A glutamate on a helix, flanked by an exposed phenylalanine and a glycine-rich loop, marks this site on an AMP-binding protein from Pseudomonas aeruginosa. The binder is a nanobody, and both chains are numbered sequentially, without an antibody numbering scheme. Every structure here, and every gain, loss or tie, is computed rather than measured.

The target sequence is: AAGVHGEIELSYRELNRRANVLAHRLRAEGVGPDVPVGIAMQRSPELVVALLAALKAGGAYVPMDPSYPAERLAFLAEDSGIGLLLTQTFLQDELPFNAQLTNLCLDDPSLF

The starting nanobody is: QVQLVESGGGSAQPGGSLRLSCAVSGSDFSKHNYGWFRQAPGKQRELVARIVAKNGFKNYADSVKGRFTISRDNGWNTVYLQSNSLKPEDSAVYYCNVVVFSKERETASDYWGQGTQVTVSS

Structure prediction before any mutation:
Amino acid sequence: AAGVHGEIELSYRELNRRANVLAHRLRAEGVGPDVPVGIAMQRSPELVVALLAALKAGGAYVPMDPSYPAERLAFLAEDSGIGLLLTQTFLQDELPFNAQLTNLCLDDPSLF
Amino acid sequence: QVQLVESGGGSAQPGGSLRLSCAVSGSDFSKHNYGWFRQAPGKQRELVARIVAKNGFKNYADSVKGRFTISRDNGWNTVYLQSNSLKPEDSAVYYCNVVVFSKERETASDYWGQGTQVTVSS
């Protein structure tokens, strides 16, 4: 049906637009083939944007499941070599490395 | 075991420069991540700069971007903070930090120096 087809196209276009904006920001921050970006997000459209942006920036990403114990998240952040974290505003207080990394919160519409 | 000794602090005029040094022993220097933190009286300790060993990536607090530069010298096992264009609000005790991590154990531990005072006159 036209409505379903049109809705899918608009959703994909907006996800792609947001991914392009974020990818340019990631490259400006230094993300690239040797500098991965951390992704600590719940499953969501924002997660898709983050994954696409990392790929578009030419960098690897490090998945950092927010449900992991804080000690494991801290280890992953240090071992992986990330300097930048993609996350969500409501998760920031739960993550052990907030103050030590630059955070970009994809649920903040002003980022796009 | 792991020891961090900061030096290079002191007094500066506004607009001046200081180079802070952190001599590191008791760990495999080249493999770990290093940072500089600072704490002013009555305030919480804050990150100033971090350097990632794996890829050399450098992260800075917004308040110091463009003025401070973190670097490392593997030959001397030393981490530096070149602090230019100093302002009175940069006055604080500066601490060197290393995060020692083990992939086999999946652990990470912080180690801290004793700190070095930086005082920028008003």

That glutamate is target Glu78. At the start, it forms a salt bridge with the binder's Arg50 and hydrogen bonds with Asn33. The binder's CDR2 follows the target loop from Gly81 to Gly83, while CDR3 covers helix residues Phe75, Glu78 and Asp79. Each mutant is built on, and compared with, the best design so far.

What happens to affinity when V52L and V99Y enter the binder? Predicted affinity falls sharply. Val52 in CDR2 rests on target Gly81, and Val99 in CDR3 on target Glu78. Both replacements are larger and may crowd the interface, but the mutant has no reliable pose, so neither swap can be singled out.

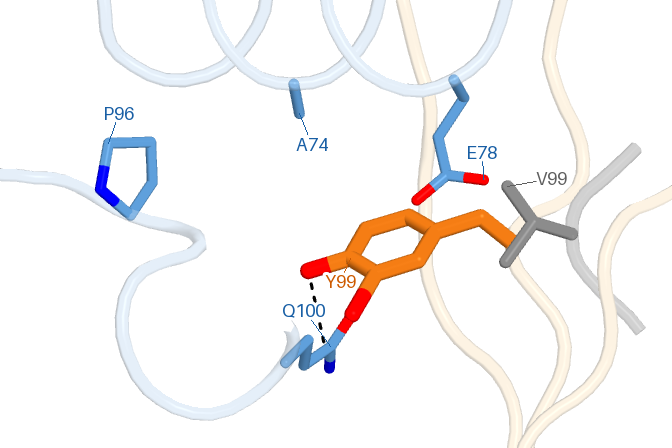
V99Y near target Ala74, Glu78 and Gln100, with the old side chain gray, the new one orange and target residues blue. Here and below, any dashes link polar atoms that lie close in one sampled model; the discussion ignores those that don't recur across predictions.

Would you expect V99K to improve, impair or maintain binding? It likely improves it greatly. Like valine, the lysine lies against target Glu78, and a positive charge plausibly suits this acidic neighbor, although no salt bridge appears. The binder's Leu47 also gains contact with target Ala99, and its Asn59 a hydrogen bond to the target's Gly83 backbone. V99K is carried forward.

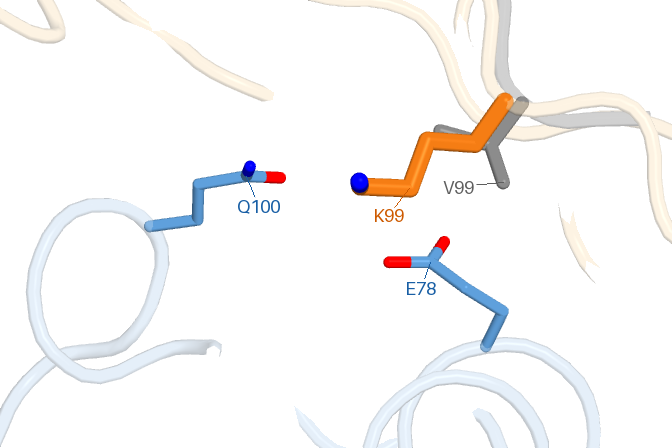
V99K beside target Glu78 and Gln100.

Are F57L and S102V together likely to harm binding? Yes, the predicted loss is large. Phe57 in CDR2 covers target Val35 and Gly83, while Ser102 in CDR3 only grazes target Phe75. Losing the flat ring is a reasonable suspect, but the paired swaps and an uncertain pose leave that open.

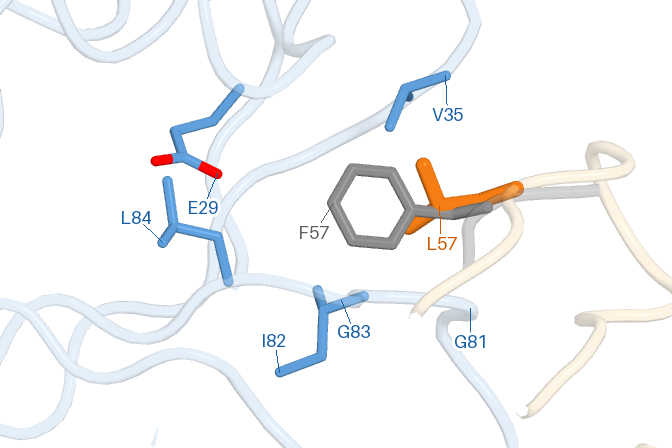
F57L near target Val35, Gly83 and Leu84.

How does affinity respond to K54T with K99N? Computed affinity drops steeply. The binder's Lys54 hydrogen bonds to the backbone of target Asp79, and its Lys99 leans on target Glu78. The swaps remove reach and positive charge beside an acidic helix, which may explain why no dependable pose emerges.

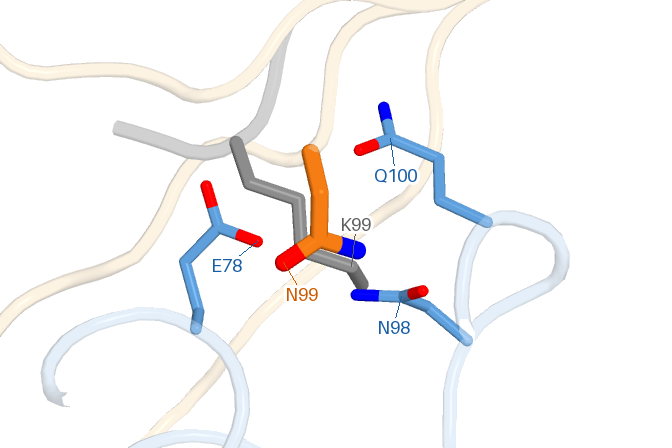
K99N near target Glu78, Asn98 and Gln100.

Does N59Q strengthen, weaken or preserve binding? It likely weakens it greatly. Asn59 in CDR2 nestles against target Gly83 and hydrogen bonds to both that residue's backbone and target Thr102. Glutamine keeps only the Thr102 bond, and new contacts from binder Lys99 and Asp110 to target Gln100 do not compensate. The same amide, one carbon farther out, apparently misses the loop.

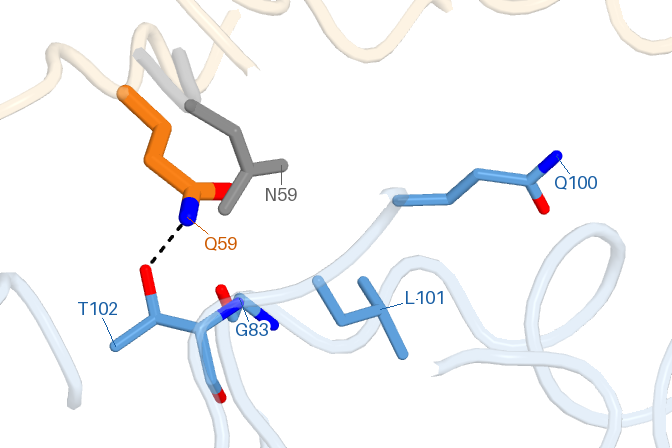
N59Q near target Gly83 and Thr102.

Is pairing N55V with F57W likely to be harmful? Yes, severely so in the prediction. Asn55 in CDR2 hydrogen bonds to the backbones of target Asp34 and Gly81, which a valine side chain cannot do. Tryptophan may also be too bulky for Phe57's place on target Val35 and Gly83. With no trustworthy pose, both explanations remain guesses.

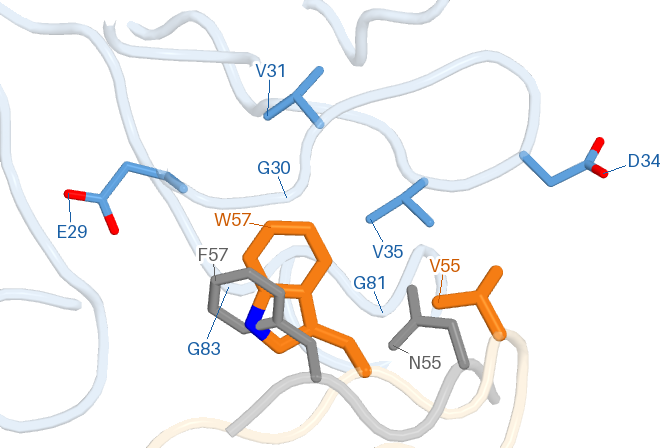
N55V and F57W near target Asp34, Val35, Gly81 and Gly83.

What do F101T and S109K in CDR3 do to affinity? Predicted affinity rises. Threonine keeps the phenylalanine's contacts with target Phe75 and Glu78 but lets go of Asp79, and binder Ala108 settles onto Glu78. Position 109 makes no lasting contact before or after. A smaller residue may let CDR3 sit closer, or the added charge may suit the acidic helix. Both swaps are carried forward, with the credit unresolved.

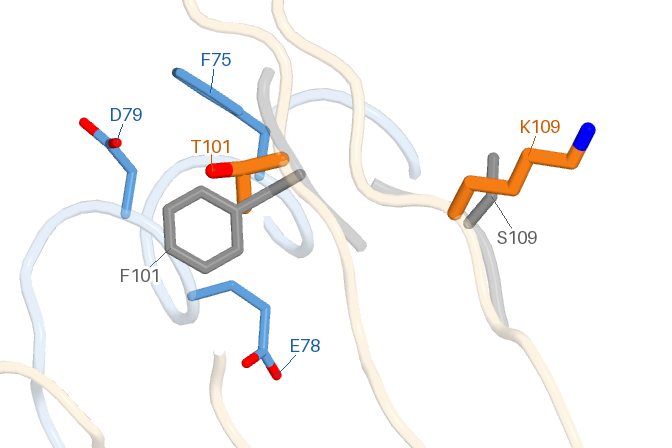
F101T and S109K, with target Phe75, Glu78 and Asp79.

Should K99L improve, impair or maintain binding? It likely impairs it heavily. Binder Lys99 now hydrogen bonds to target Gln100 as well as touching Glu78. Leucine keeps the Glu78 contact and reaches target Asn98, but loses the bond. Other contacts shift: binder Glu106 gains a salt bridge to target Arg72, while binder Ala108 leaves Glu78. Since lysine outperforms both valine and leucine, its charged tip probably matters.

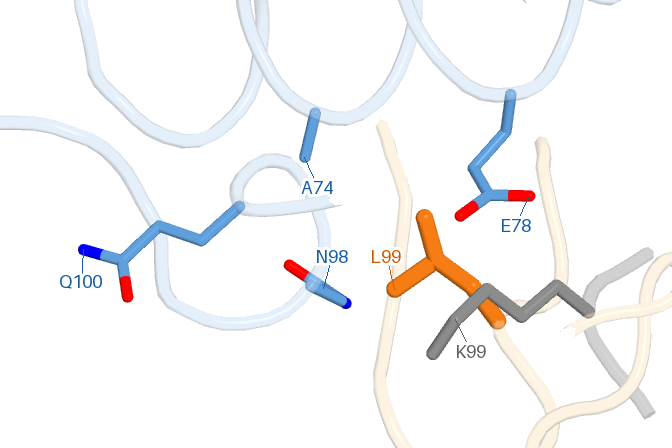
K99L near target Glu78, Asn98 and Gln100.

Are T107D and A108G likely to hurt binding? Yes, a large loss is predicted, and the pose is uncertain. In CDR3, Thr107 brushes target Phe75 and Ala108 sits on target Glu78. Glycine removes a methyl group and may loosen the loop, while aspartate could be repelled by the acidic helix.

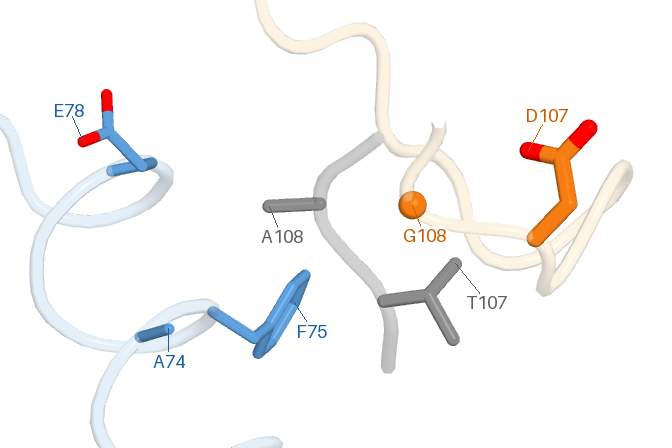
T107D and A108G laid onto the earlier design's pose, near target Ala74, Phe75 and Glu78.

Where does affinity go with H32Y and S102D? Computed affinity holds steady. Position 32 in CDR1 has no persistent target contact as histidine or tyrosine, and binder position 102 skims target Phe75 either way. Both seem peripheral, and neither swap is kept.

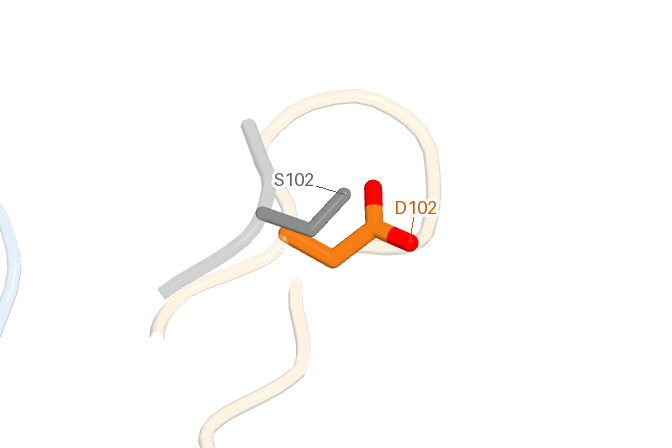
S102D, with no target residue close enough to draw.

Would V52I help, hinder or maintain binding? It likely hinders it. Isoleucine at this CDR2 position touches target Gly81 just as valine does, so the contacts do not explain the loss. Perhaps there is little room for an extra carbon so near the target's backbone.

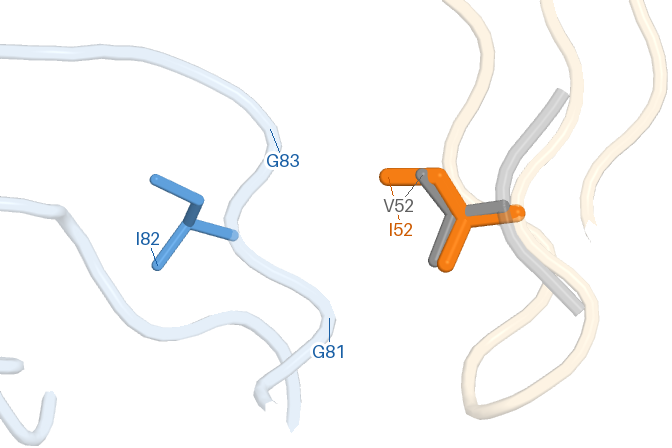
V52I beside target Gly81, Ile82 and Gly83.

Is S102D with D110T likely to be harmful? No, likely neutral. Binder position 102 still only grazes target Phe75, and position 110 in CDR3 stays without a regular partner. The swaps move a negative charge between marginal positions, and the best design so far stands.

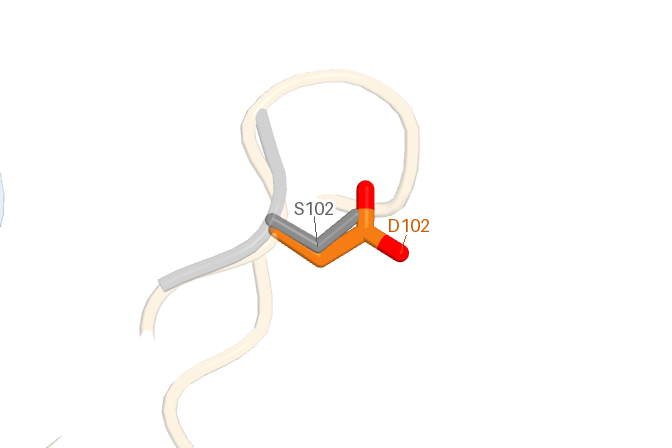
S102D, with no target residue within drawing range.

What happens to affinity with R50K and A108S? Predicted affinity falls a long way. Lysine in CDR2 preserves the salt bridge to target Glu78 but loses arginine's hydrogen bond to the target's Ile82 backbone. Serine meets Glu78 more loosely than alanine does, and a new salt bridge from binder Lys65 to target Glu29 brings no rescue. Arginine's broad head may be needed to span helix and loop, though either swap could be responsible.

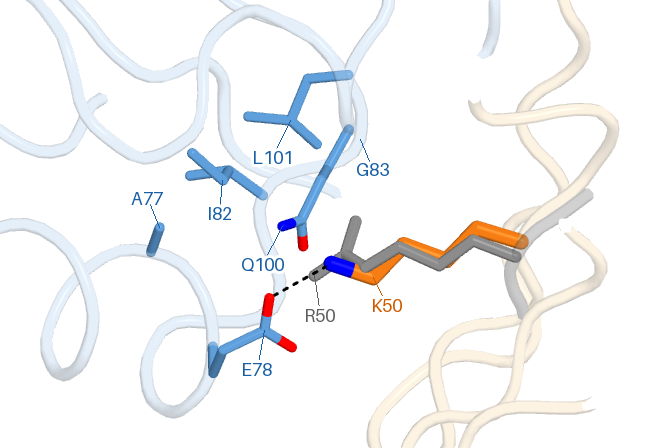
R50K near target Glu78 and Ile82.

Does S102D alone improve, impair or maintain binding? It likely maintains it. The binder's aspartate has the same glancing contact with target Phe75 as serine, so its earlier ties probably do not conceal opposing effects. Ser102 stays.

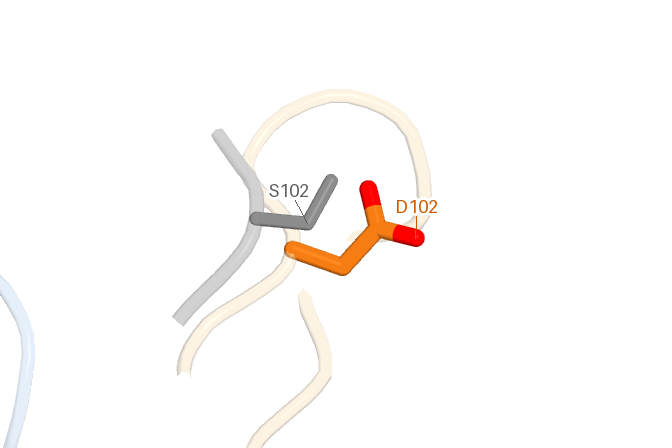
S102D on its own, with no target residue near enough to show.

Are N59W and E106Q likely to damage binding? Yes, heavily, by the prediction. Tryptophan spreads over target Glu29, Val35, Gly83 and Leu84 but gives up Asn59's hydrogen bonds, and binder Asn55 loses its hold on target Val35 and Gly81. Binder Asp62 and Lys65 both approach target Glu29, one repelling and one attracting. Position 106 in CDR3 stays on target Phe75. Disruption of CDR2 is the likelier cause, though it is not isolated.

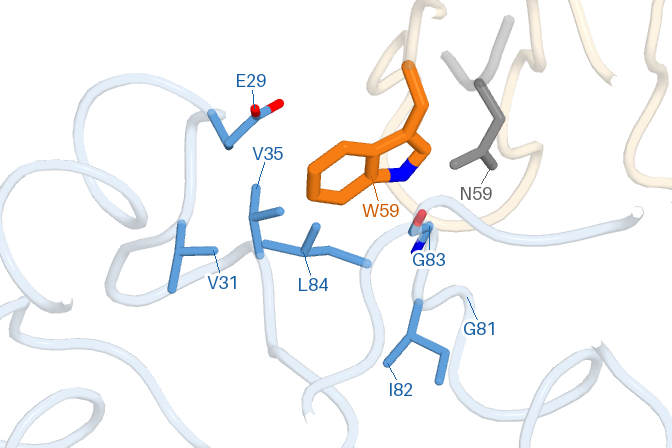
N59W near target Glu29, Val35, Gly83 and Leu84.

How does affinity fare with D110T alone? Predicted affinity stays level. Neither residue holds a steady contact with the target, and binder Lys103 slips off target Phe75 at no evident cost. The swap is not kept.

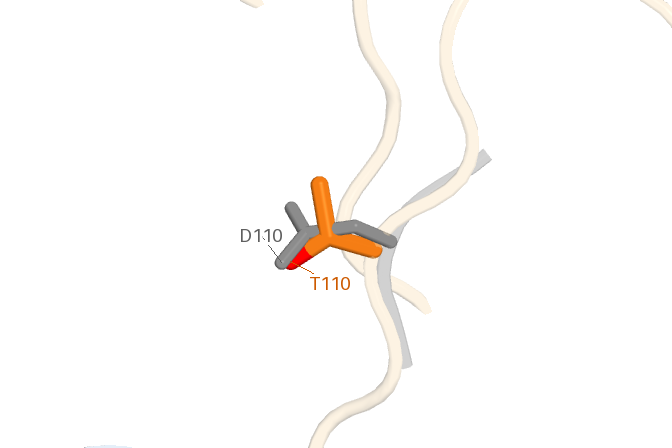
D110T, with no target residue close enough to draw.

Would T101I with E106I improve, impair or maintain binding? The pair likely impairs it. Both CDR3 isoleucines touch target Phe75, and Ile101 keeps Glu78 and adds Asp79, while binder Asn55 loses contact with target Val35. These contacts offer no clear explanation, though greasy side chains may suit the helix's charged surroundings poorly.

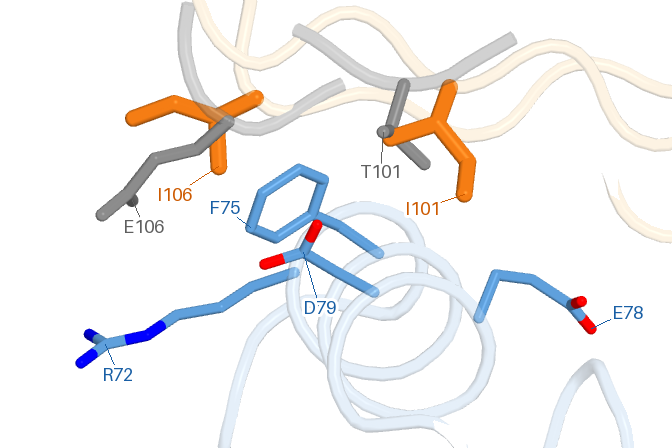
T101I and E106I near target Arg72, Phe75, Glu78 and Asp79.

Is F57N with T101F likely to be harmful? Yes, the predicted drop is steep, and no convincing pose remains. One swap takes the binder's ring off target Val35 and Gly83. The other replaces the threonine on target Phe75 and Glu78 with the original phenylalanine, undoing part of an earlier gainful pair. Both could contribute.

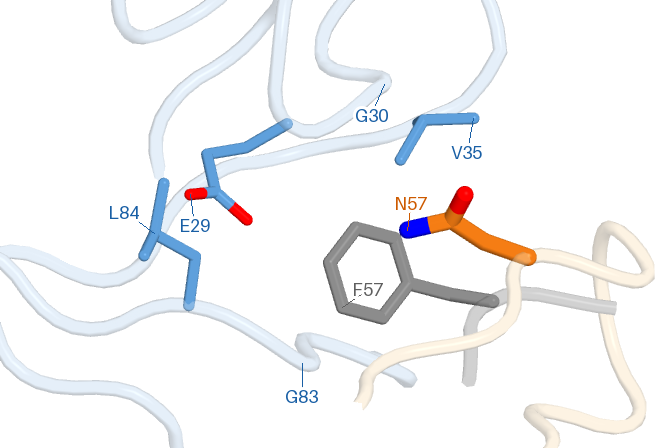
F57N near target Val35, Gly83 and Leu84.

What becomes of affinity with F57S and S102L? Computed affinity falls sharply. Ser57 gives up the ring's contacts with target Val35 and Gly83 and merely brushes Gly81, while binder Asn59 loses its hydrogen bonds to target Gly83 and Thr102. Leu102 remains at the fringe of target Phe75. This suggests that Phe57 helps seat CDR2, although it is never swapped alone.

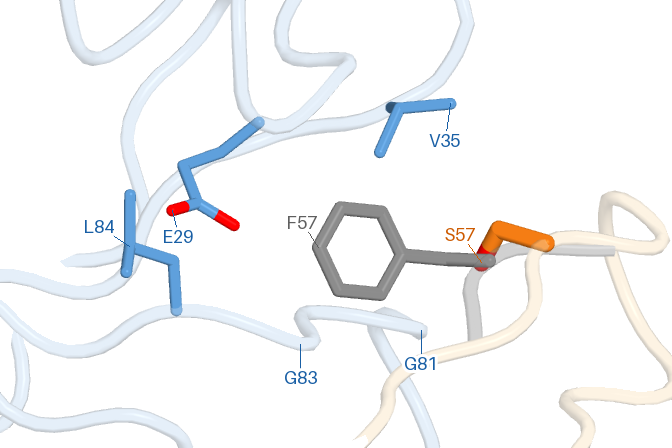
F57S near target Val35, Gly81 and Gly83.

The best design overall carries V99K, F101T and S109K. It is predicted to bind far better than the start, with a confidently modelled interface.

Its sequence is: QVQLVESGGGSAQPGGSLRLSCAVSGSDFSKHNYGWFRQAPGKQRELVARIVAKNGFKNYADSVKGRFTISRDNGWNTVYLQSNSLKPEDSAVYYCNVKVTSKERETAKDYWGQGTQVTVSS

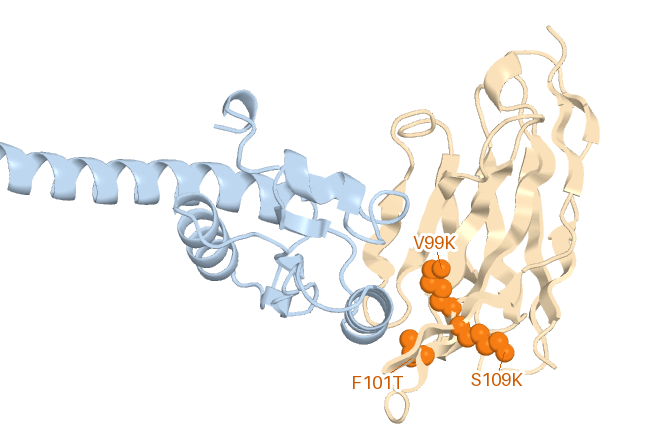
The whole final complex, with the target pale blue, the binder pale orange and side chains that differ from the start as orange spheres.

Against this target, the predictions favor positive and hydrogen-bonding side chains along the acidic helix. The binder's Arg50 and Asn33 hold target Glu78, Lys54 and Lys103 meet Asp79, and Lys99 links Glu78 to Gln100, doing much better than valine or leucine. Small residues, Thr101 and Ala108, appear to suit the helix face, though that evidence comes from paired swaps.

Along the target's glycine-rich loop, the predictions favor an exact fit from CDR2: compact Val52 on Gly81, a phenylalanine at 57 over Val35 and Gly83, and short asparagines at 55 and 59 bonding to backbone. They argue against lengthening binder positions 52 or 59, replacing Phe57, or trading hydrogen bonds for hydrophobic bulk. Binder positions 32, 102 and 110 tolerate some change, but show no predicted gain.